Side-chain swaps in a minibinder against an archaeal IF-2 subunit beta

The binder covers a two-part surface on translation initiation factor IF-2 subunit beta from a Candidatus Bathyarchaeota archaeon: a helix near the N terminus with its flanking loops, and a group of strands near the C terminus. All structures here are models, and every stated effect on binding rests on computation rather than experiment.

Target sequence: MADTQYLEWLERGLSKVPLSKGRERLEIPPLKIHFEGNKTIISNLNKIAEIIERDQHQVFKYLVKRLATSGAVFEERAIIKGRFREDQISSVLNEFITTYVTCPVCKRPDTRLVKGENKVIFLACSACGARVSVKRI

Starting binder, 82 residues: GPYRIRPVAPEPQEVRGFPAYLYRAEDKNGNLVAALVEIEGLLIVIFDGPPKSARERETVREIERLVLEFAEREDLKLVILQ

Here is the predicted structure of the unmutated complex.
Amino acid sequence: MADTQYLEWLERGLSKVPLSKGRERLEIPPLKIHFEGNKTIISNLNKIAEIIERDQHQVFKYLVKRLATSGAVFEERAIIKGRFREDQISSVLNEFITTYVTCPVCKRPDTRLVKGENKVIFLACSACGARVSVKRI
Amino acid sequence: GPYRIRPVAPEPQEVRGFPAYLYRAEDKNGNLVAALVEIEGLLIVIFDGPPKSARERETVREIERLVLEFAEREDLKLVILQ
């Protein structure tokens, strides 16, 4: 049986959720990578972090963890130990952005991570107001 | 507990061109506390605005606990809207 109250809440909530497939709202420039010996240098990670409105060091920590290596950021250079192809690093970076930056509801990057109850982490979107559960970094 | 989640109907409904399961989160008296929609791998939880009292905040916390368990069990991504 249709409940008027239910239908009102449903319509209000669904009006905020674009369920369209395949629409991308965030475009990331290609990584600028070169090698110096047994190290991979990313020269534009700071620009990418600025675009997604995240701390470059947070993004870098995720990269080195997922690549199972170590490194440091010095000035405008992100330095990681080992020789990694651009597609390897790009894949990890895209995983970070999709998981922890892009709102899965509205596809905008206007988001932040907040702590919820029971050690749950939410991606909170300031553009659409949604809170989306994510796993810990 | 004092809250439960039950389906609106046993069959999926068509919502925005996708199959969707609709649920009610109810208190012990059957009053609607949140509308739930399972659609495209999401469990969308819709409250009647932000909570305005300590009682309402506790209700929201209890519902969030239930829906998190439900979403984990059904392998759904939880989306909470106020």

In the starting model, the binder's sheet and loops lie against Tyr6, Trp9 and Leu10 of the target helix. The binder's last strand forms backbone hydrogen bonds with target Arg131 and Ser133, while its helix reaches target Glu117 and Val120. Each mutant is built on, and compared with, the working design, meaning the best one so far. All swaps are in the binder.

(1) P19E/V37F is predicted to boost binding over the starting design. Binder position 19, in the third strand, has no lasting target contact as either proline or glutamate. In the fourth strand, Val37 touches only target Leu10, whereas phenylalanine also reaches Leu14. Binder Val15 joins it against Leu14, and the backbones of binder Asp48 and Gln82 gain hydrogen bonds to target Arg12 and Lys16, although binder Arg16 leaves target Leu19. Fuller cover of the helix's leucines may help, but neither swap can be credited alone. Both enter the working design.

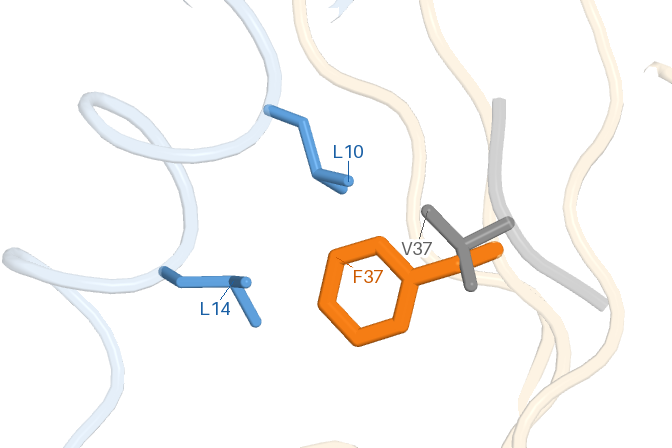
The V37F swap beside target Leu10 and Leu14, with the old side chain in gray, the new one in orange and target residues in blue. These views use one predicted model apiece and draw its polar contacts as dashes; a bond that most other predictions lack is treated as absent in the text.

(2) I46W/L78I leaves predicted binding about the same. Ile46, in the fifth strand, lies against target Trp9, Leu10 and Gly13. Tryptophan gives up Leu10, reaches Arg12 and Lys16, and hydrogen-bonds to the Trp9 backbone. However, three hydrogen bonds from the binder's backbone to target Arg12 and Lys16 disappear, perhaps cancelling the gain. In the sixth strand, Ile78 keeps the bonds that Leu78 makes to target Ser133, which use the binder's main chain. Neither swap is kept.

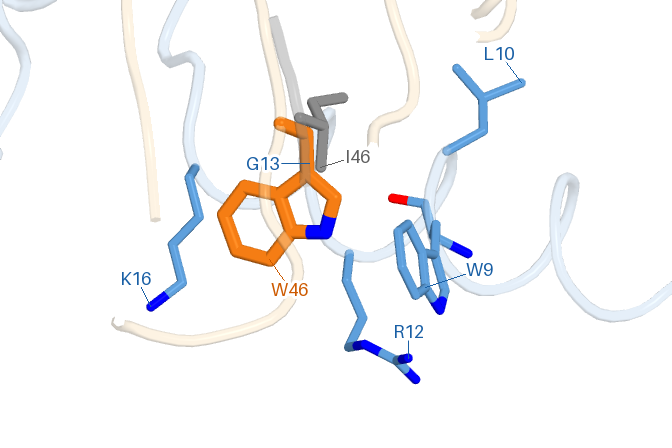
The I46W swap with target Trp9, Leu10, Arg12, Gly13 and Lys16.

(3) L42Y/E64Q is expected to be a much weaker binder. In the working design, Leu42 of the fifth strand rests against target Pro104, and Glu64 of the binder's helix forms a salt bridge with target Arg131. The mutant cannot be placed reliably on the target, so its contacts are unknown. Tyrosine brings bulk and a hydroxyl to a nonpolar contact, and glutamine removes the bridge's negative charge. Either could be responsible, and both are discarded.

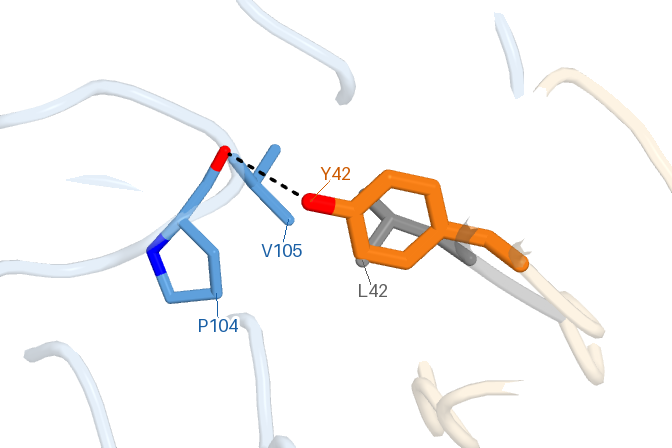
The L42Y swap near target Pro104 and Val105.

(4) L42A is predicted to diminish binding sharply. Again no dependable binding arrangement emerges, and here a single swap is the cause. Alanine is probably too short to replace leucine against target Pro104, though it might also disturb the binder's own packing. Leu42 stays.

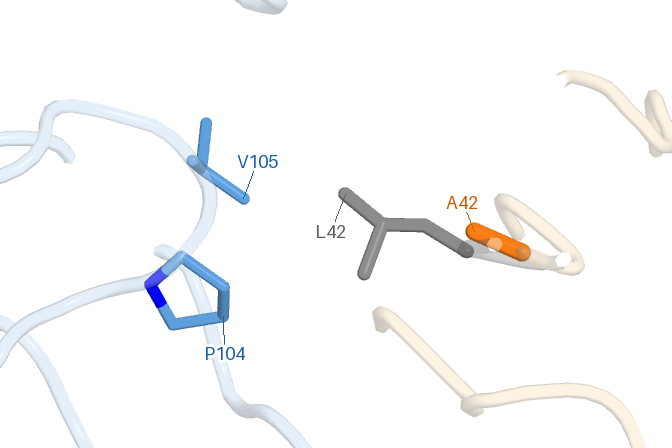
The L42A swap near target Pro104 and Val105.

(5) For L32P/L42R, the prediction is severely impaired binding. Binder Leu32 sits in a loop against target Gln5, Tyr6 and Trp9, and Leu42 meets target Pro104; where their replacements would lie is uncertain. Proline restricts the loop's backbone, while arginine brings a charge to a nonpolar spot. The two effects cannot be separated, and the working design stands.

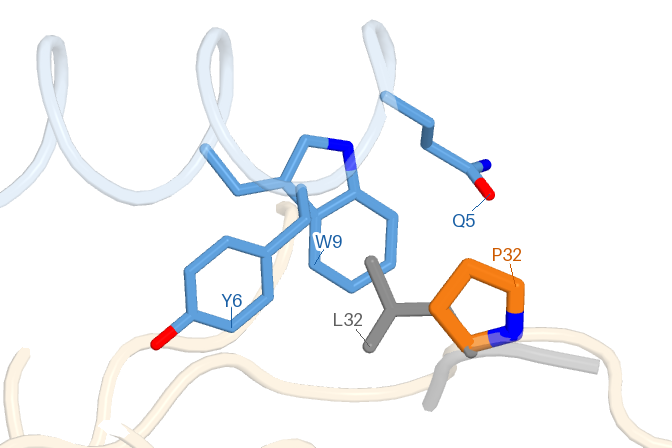
The L32P swap, with the mutant laid onto the earlier design's pose, beside target Gln5, Tyr6 and Trp9.

(6) F37V/L42F is expected to bind about as well as the working design. Back as valine, binder position 37 keeps target Leu10 but loses Leu14, and the contacts that binder Val15, Asp48 and Gln82 gained in mutant 1 go too. Phe42 has no persistent target contact. The contacts do not explain why these losses cost so little. Position 42 seems able to accept a large, wholly nonpolar side chain, at least alongside Val37. The mutant is not adopted.

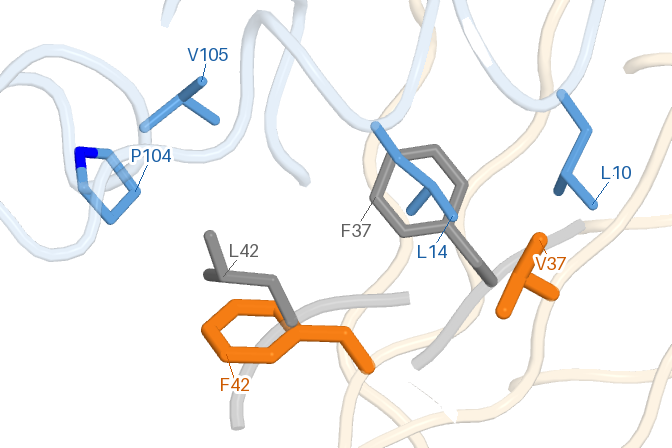
The F37V and L42F swaps with target Leu10, Leu14, Pro104 and Val105.

(7) F37W/V79P is predicted to impair binding greatly. Binder Phe37 covers target Leu10 and Leu14, and Val79, in the sixth strand, touches target Val105 and Val132. The model offers no trustworthy placement for the mutant. Proline lacks a backbone NH and could distort the strand between binder Leu78 and Ile80, both of which bond to the target's backbone. Tryptophan might also crowd the helix. Both swaps are dropped.

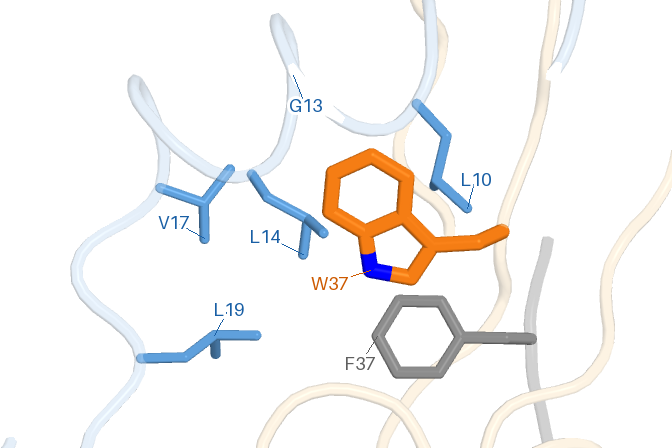
The F37W swap with target Leu10, Gly13, Leu14, Val17 and Leu19.

(8) L81F has no clear effect on predicted binding. Leu81, in the binder's C-terminal tail, touches target Gly13 and Ala130; phenylalanine keeps Ala130 and trades Gly13 for Lys16 and Gly129. Elsewhere, binder Arg24 loses its salt bridge to target Asp3, Ile80 its side-chain contact with target Arg131, and Gln82 its bond to target Lys16. The ring appears to fit without a net benefit, and leucine is retained.

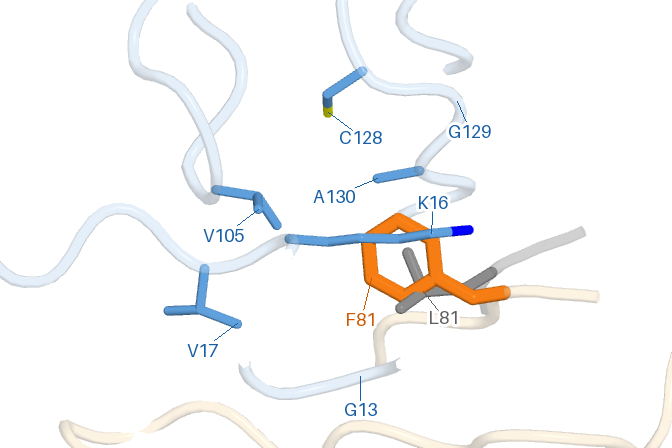
The L81F swap with target Gly13, Lys16, Gly129, Ala130 and nearby residues.

(9) K77R is expected to be a much stronger binder. Lys77, in the sixth strand, lies against target Val132. Arginine preserves that contact and adds a hydrogen bond to the backbone of target Ser133. Binder Val8 also picks up target Met1, while binder Ile80 loses its side-chain contact with target Arg131. The charge is unchanged, so the gain plausibly comes from arginine's longer reach and additional hydrogen-bond donors, which may secure the end of the strand pairing. K77R joins P19E/V37F in the working design.

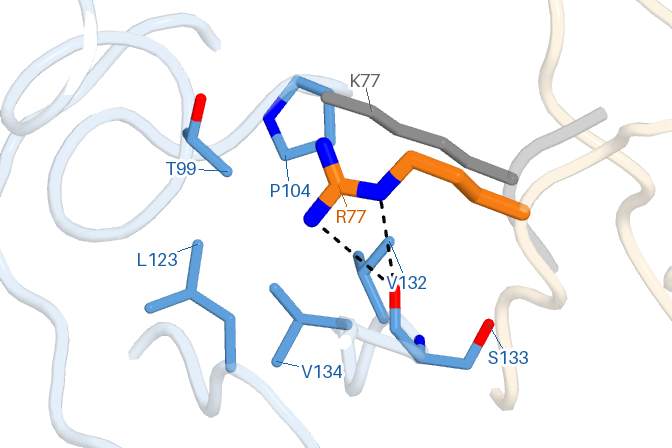
The K77R swap with target Val132, Ser133 and surrounding residues.

(10) L36Q/L78F is predicted to diminish binding. In the fourth strand, Gln36 retains the backbone hydrogen bond of Leu36 to target Tyr6. Phe78 retains the bonds to target Ser133 and adds side-chain contact with Phe122 and Ser133. Meanwhile, binder Leu22 loses target Leu10, and binder Asp48 loses its backbone bond to target Arg12. Those losses, or a polar glutamine unsettling the binder's sheet, may outweigh the new aromatic contact. Neither swap is carried forward.

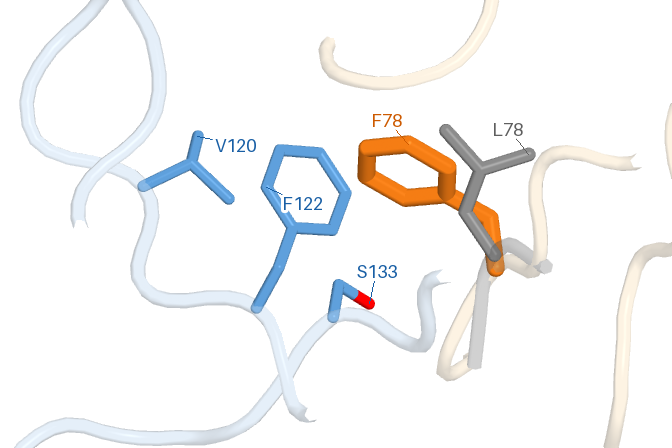
The L78F swap with target Val120, Phe122 and Ser133.

(11) With F18H/V79Y, a far weaker binder is expected. Phe18, in the third strand, lies against target Leu19 and Lys21, and Val79 against target Val105 and Val132. The mutant's position on the target is unresolved. Histidine is smaller and more polar than phenylalanine, and tyrosine may not fit the space that valine occupies. Both mutants altering Val79 fare badly, but each carries a second swap, so its importance remains an inference. The working design is unchanged.

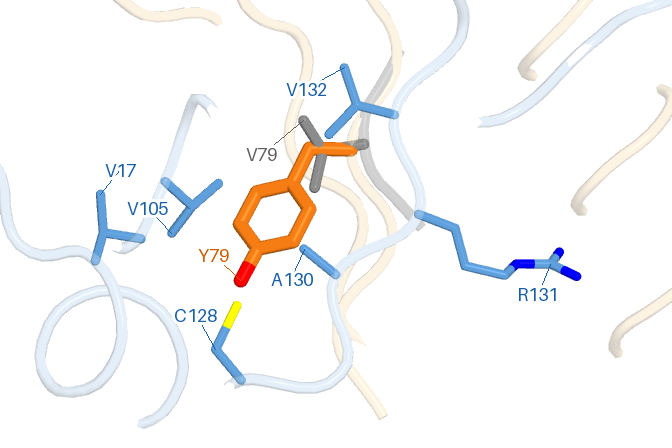
The V79Y swap with target Val105, Val132 and neighboring residues.

(12) V33A/A35L is predicted to impair binding. Both positions are in the fourth strand. Residue 33 only grazes target Trp9 as either valine or alanine. Ala35 touches target Tyr6, and leucine extends to Trp9 and Leu10 as well. Yet binder Val8 loses target Met1, Leu22 loses target Leu10, and Phe47 loses its backbone bond to target Arg12. The larger residue may nudge the helix away from other partners, although V33A could contribute. Both are rejected.

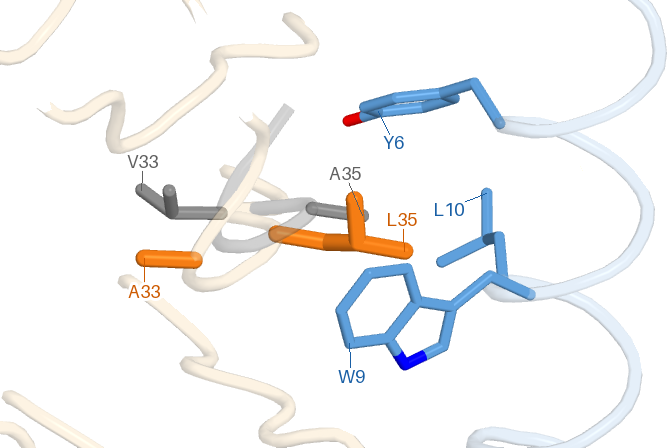
The A35L and V33A swaps with target Tyr6, Trp9 and Leu10.

(13) V8M/L32I produces little change in expected binding. Both loop residues keep a narrower set of partners. Val8 touches target Met1, Ala2 and Tyr6, but methionine only Tyr6. Ile32 holds target Tyr6 and Trp9 while releasing Gln5. The backbone bond from binder Asp48 to target Arg12 also lapses. Contact with the two aromatic residues may matter more than contact with the target's first few residues. The swaps are set aside.

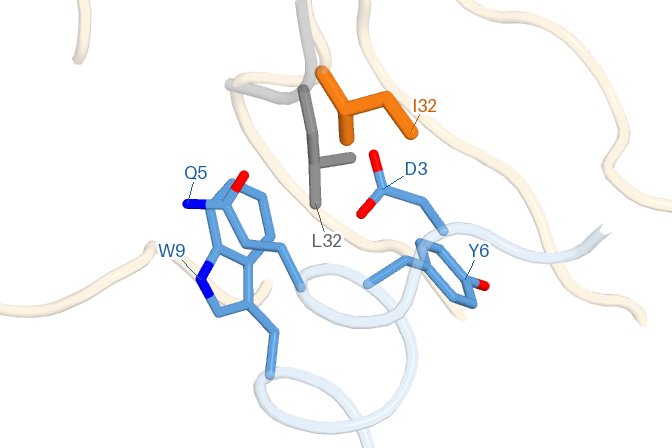
The L32I swap with target Asp3, Gln5, Tyr6 and Trp9.

(14) A9Y/I46G is expected to be a weaker binder. Binder Ala9, in a loop, has no regular partner, and tyrosine there reaches target Met1 and Ala2. Ile46 covers target Trp9, Leu10 and Gly13, whereas glycine merely brushes Trp9 and Gly13. Removing the side chain probably leaves a gap against the helix and loosens the binder's strand, which new contacts at a chain end seem unable to offset. Neither swap is retained.

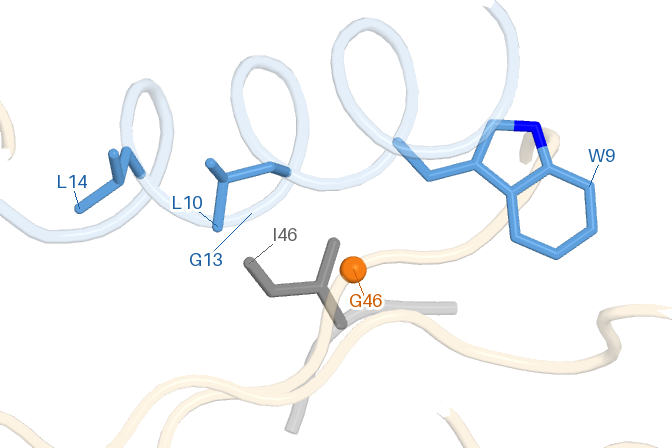
The I46G swap with target Trp9, Leu10, Gly13 and Leu14.

(15) L32M/F37V is predicted to improve binding. Met32 meets the same target residues as leucine: Gln5, Tyr6 and Trp9. Val37 keeps target Leu10 and gives up Leu14, which binder Ile46 now reaches. New salt bridges link binder Arg65 to target Glu117 and binder Asp75 to target Lys135, while binder Val8, Val15 and Leu22 lose target Met1, Leu14 and Leu10, respectively. Flexible methionine and compact valine may let the binder settle differently, though their shares are unknown. Phe37 thus appears dispensable, as mutant 6 also suggests. This becomes the working design.

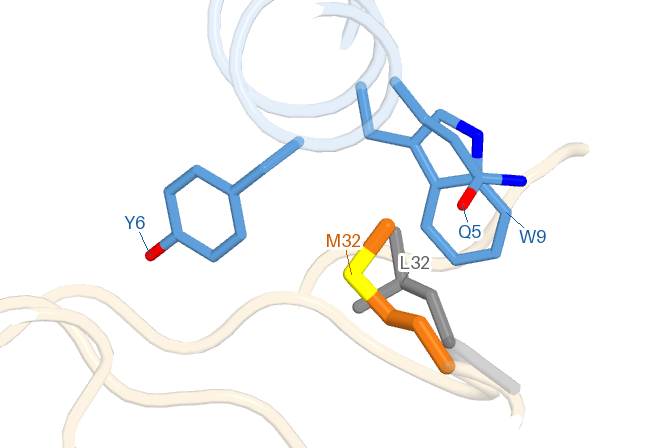
The L32M swap with target Gln5, Tyr6 and Trp9.

(16) L42I is predicted to diminish binding. Leucine and isoleucine both touch target Pro104 and Val105, but the salt bridge between binder Arg65 and target Glu117 is lost. Branching closer to the backbone may shift the binder slightly, although the local contacts do not explain the decline. Leu42 is kept.

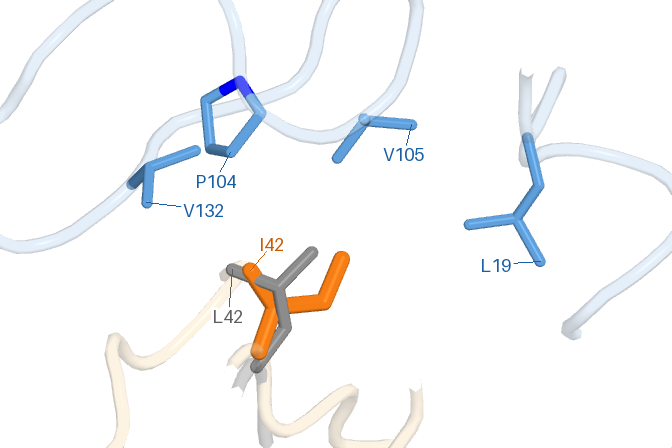
The L42I swap with target Leu19, Pro104, Val105 and Val132.

The best design overall is mutant 15, which differs from the start by P19E/L32M/K77R. It has a confidently modelled interface and is expected to be a far stronger binder than the starting design.

Final binder: GPYRIRPVAPEPQEVRGFEAYLYRAEDKNGNMVAALVEIEGLLIVIFDGPPKSARERETVREIERLVLEFAEREDLRLVILQ

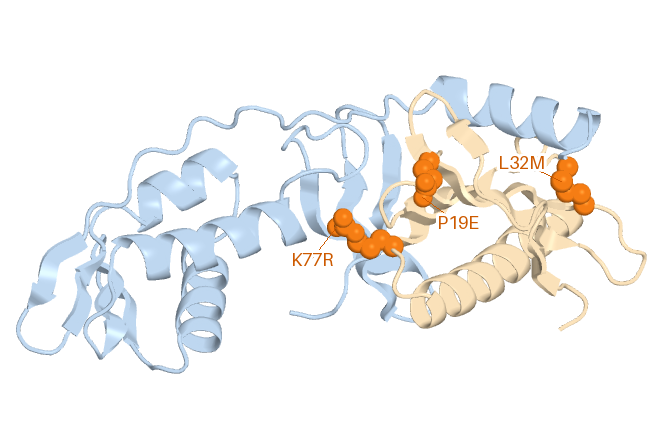
The whole final complex, with the target in pale blue, the binder in pale orange and side chains that differ from the start as orange spheres.

Against the target helix, the predictions favor a close-fitting nonpolar face: methionine at binder position 32 and a small alanine at 35 against target Tyr6 and Trp9, valine at 37 against Leu10, and isoleucine at 46 spanning Trp9, Leu10, Gly13 and Leu14. Phenylalanine is also accepted at 37. Binder Phe18 covers target Leu19 and Lys21 just beyond the helix.

On the C-terminal side, they favor an intact sixth strand, with binder Leu78 and Ile80 bonded to the backbone of target Ser133 and Arg131, and Val79 against target Val105 and Val132. Arginine at binder position 77 gives the clearest single-swap predicted gain, although in the final model only its contact with target Val132 persists. Leucine is preferred at binder position 42, beside target Pro104 and Val105. Salt bridges to target Asp3, Glu11, Arg12, Glu117 and Lys135 complete the modelled interface, though none is tested alone.

The predictions argue against alanine or isoleucine at binder position 42. Less certainly, because the swaps come in pairs, they disfavor tyrosine or arginine there, proline at 32 or 79, tyrosine at 79, leucine at 35 and glycine at 46. Extra bulk that touches more of this target often comes with contacts lost elsewhere, and is no assurance of stronger predicted binding.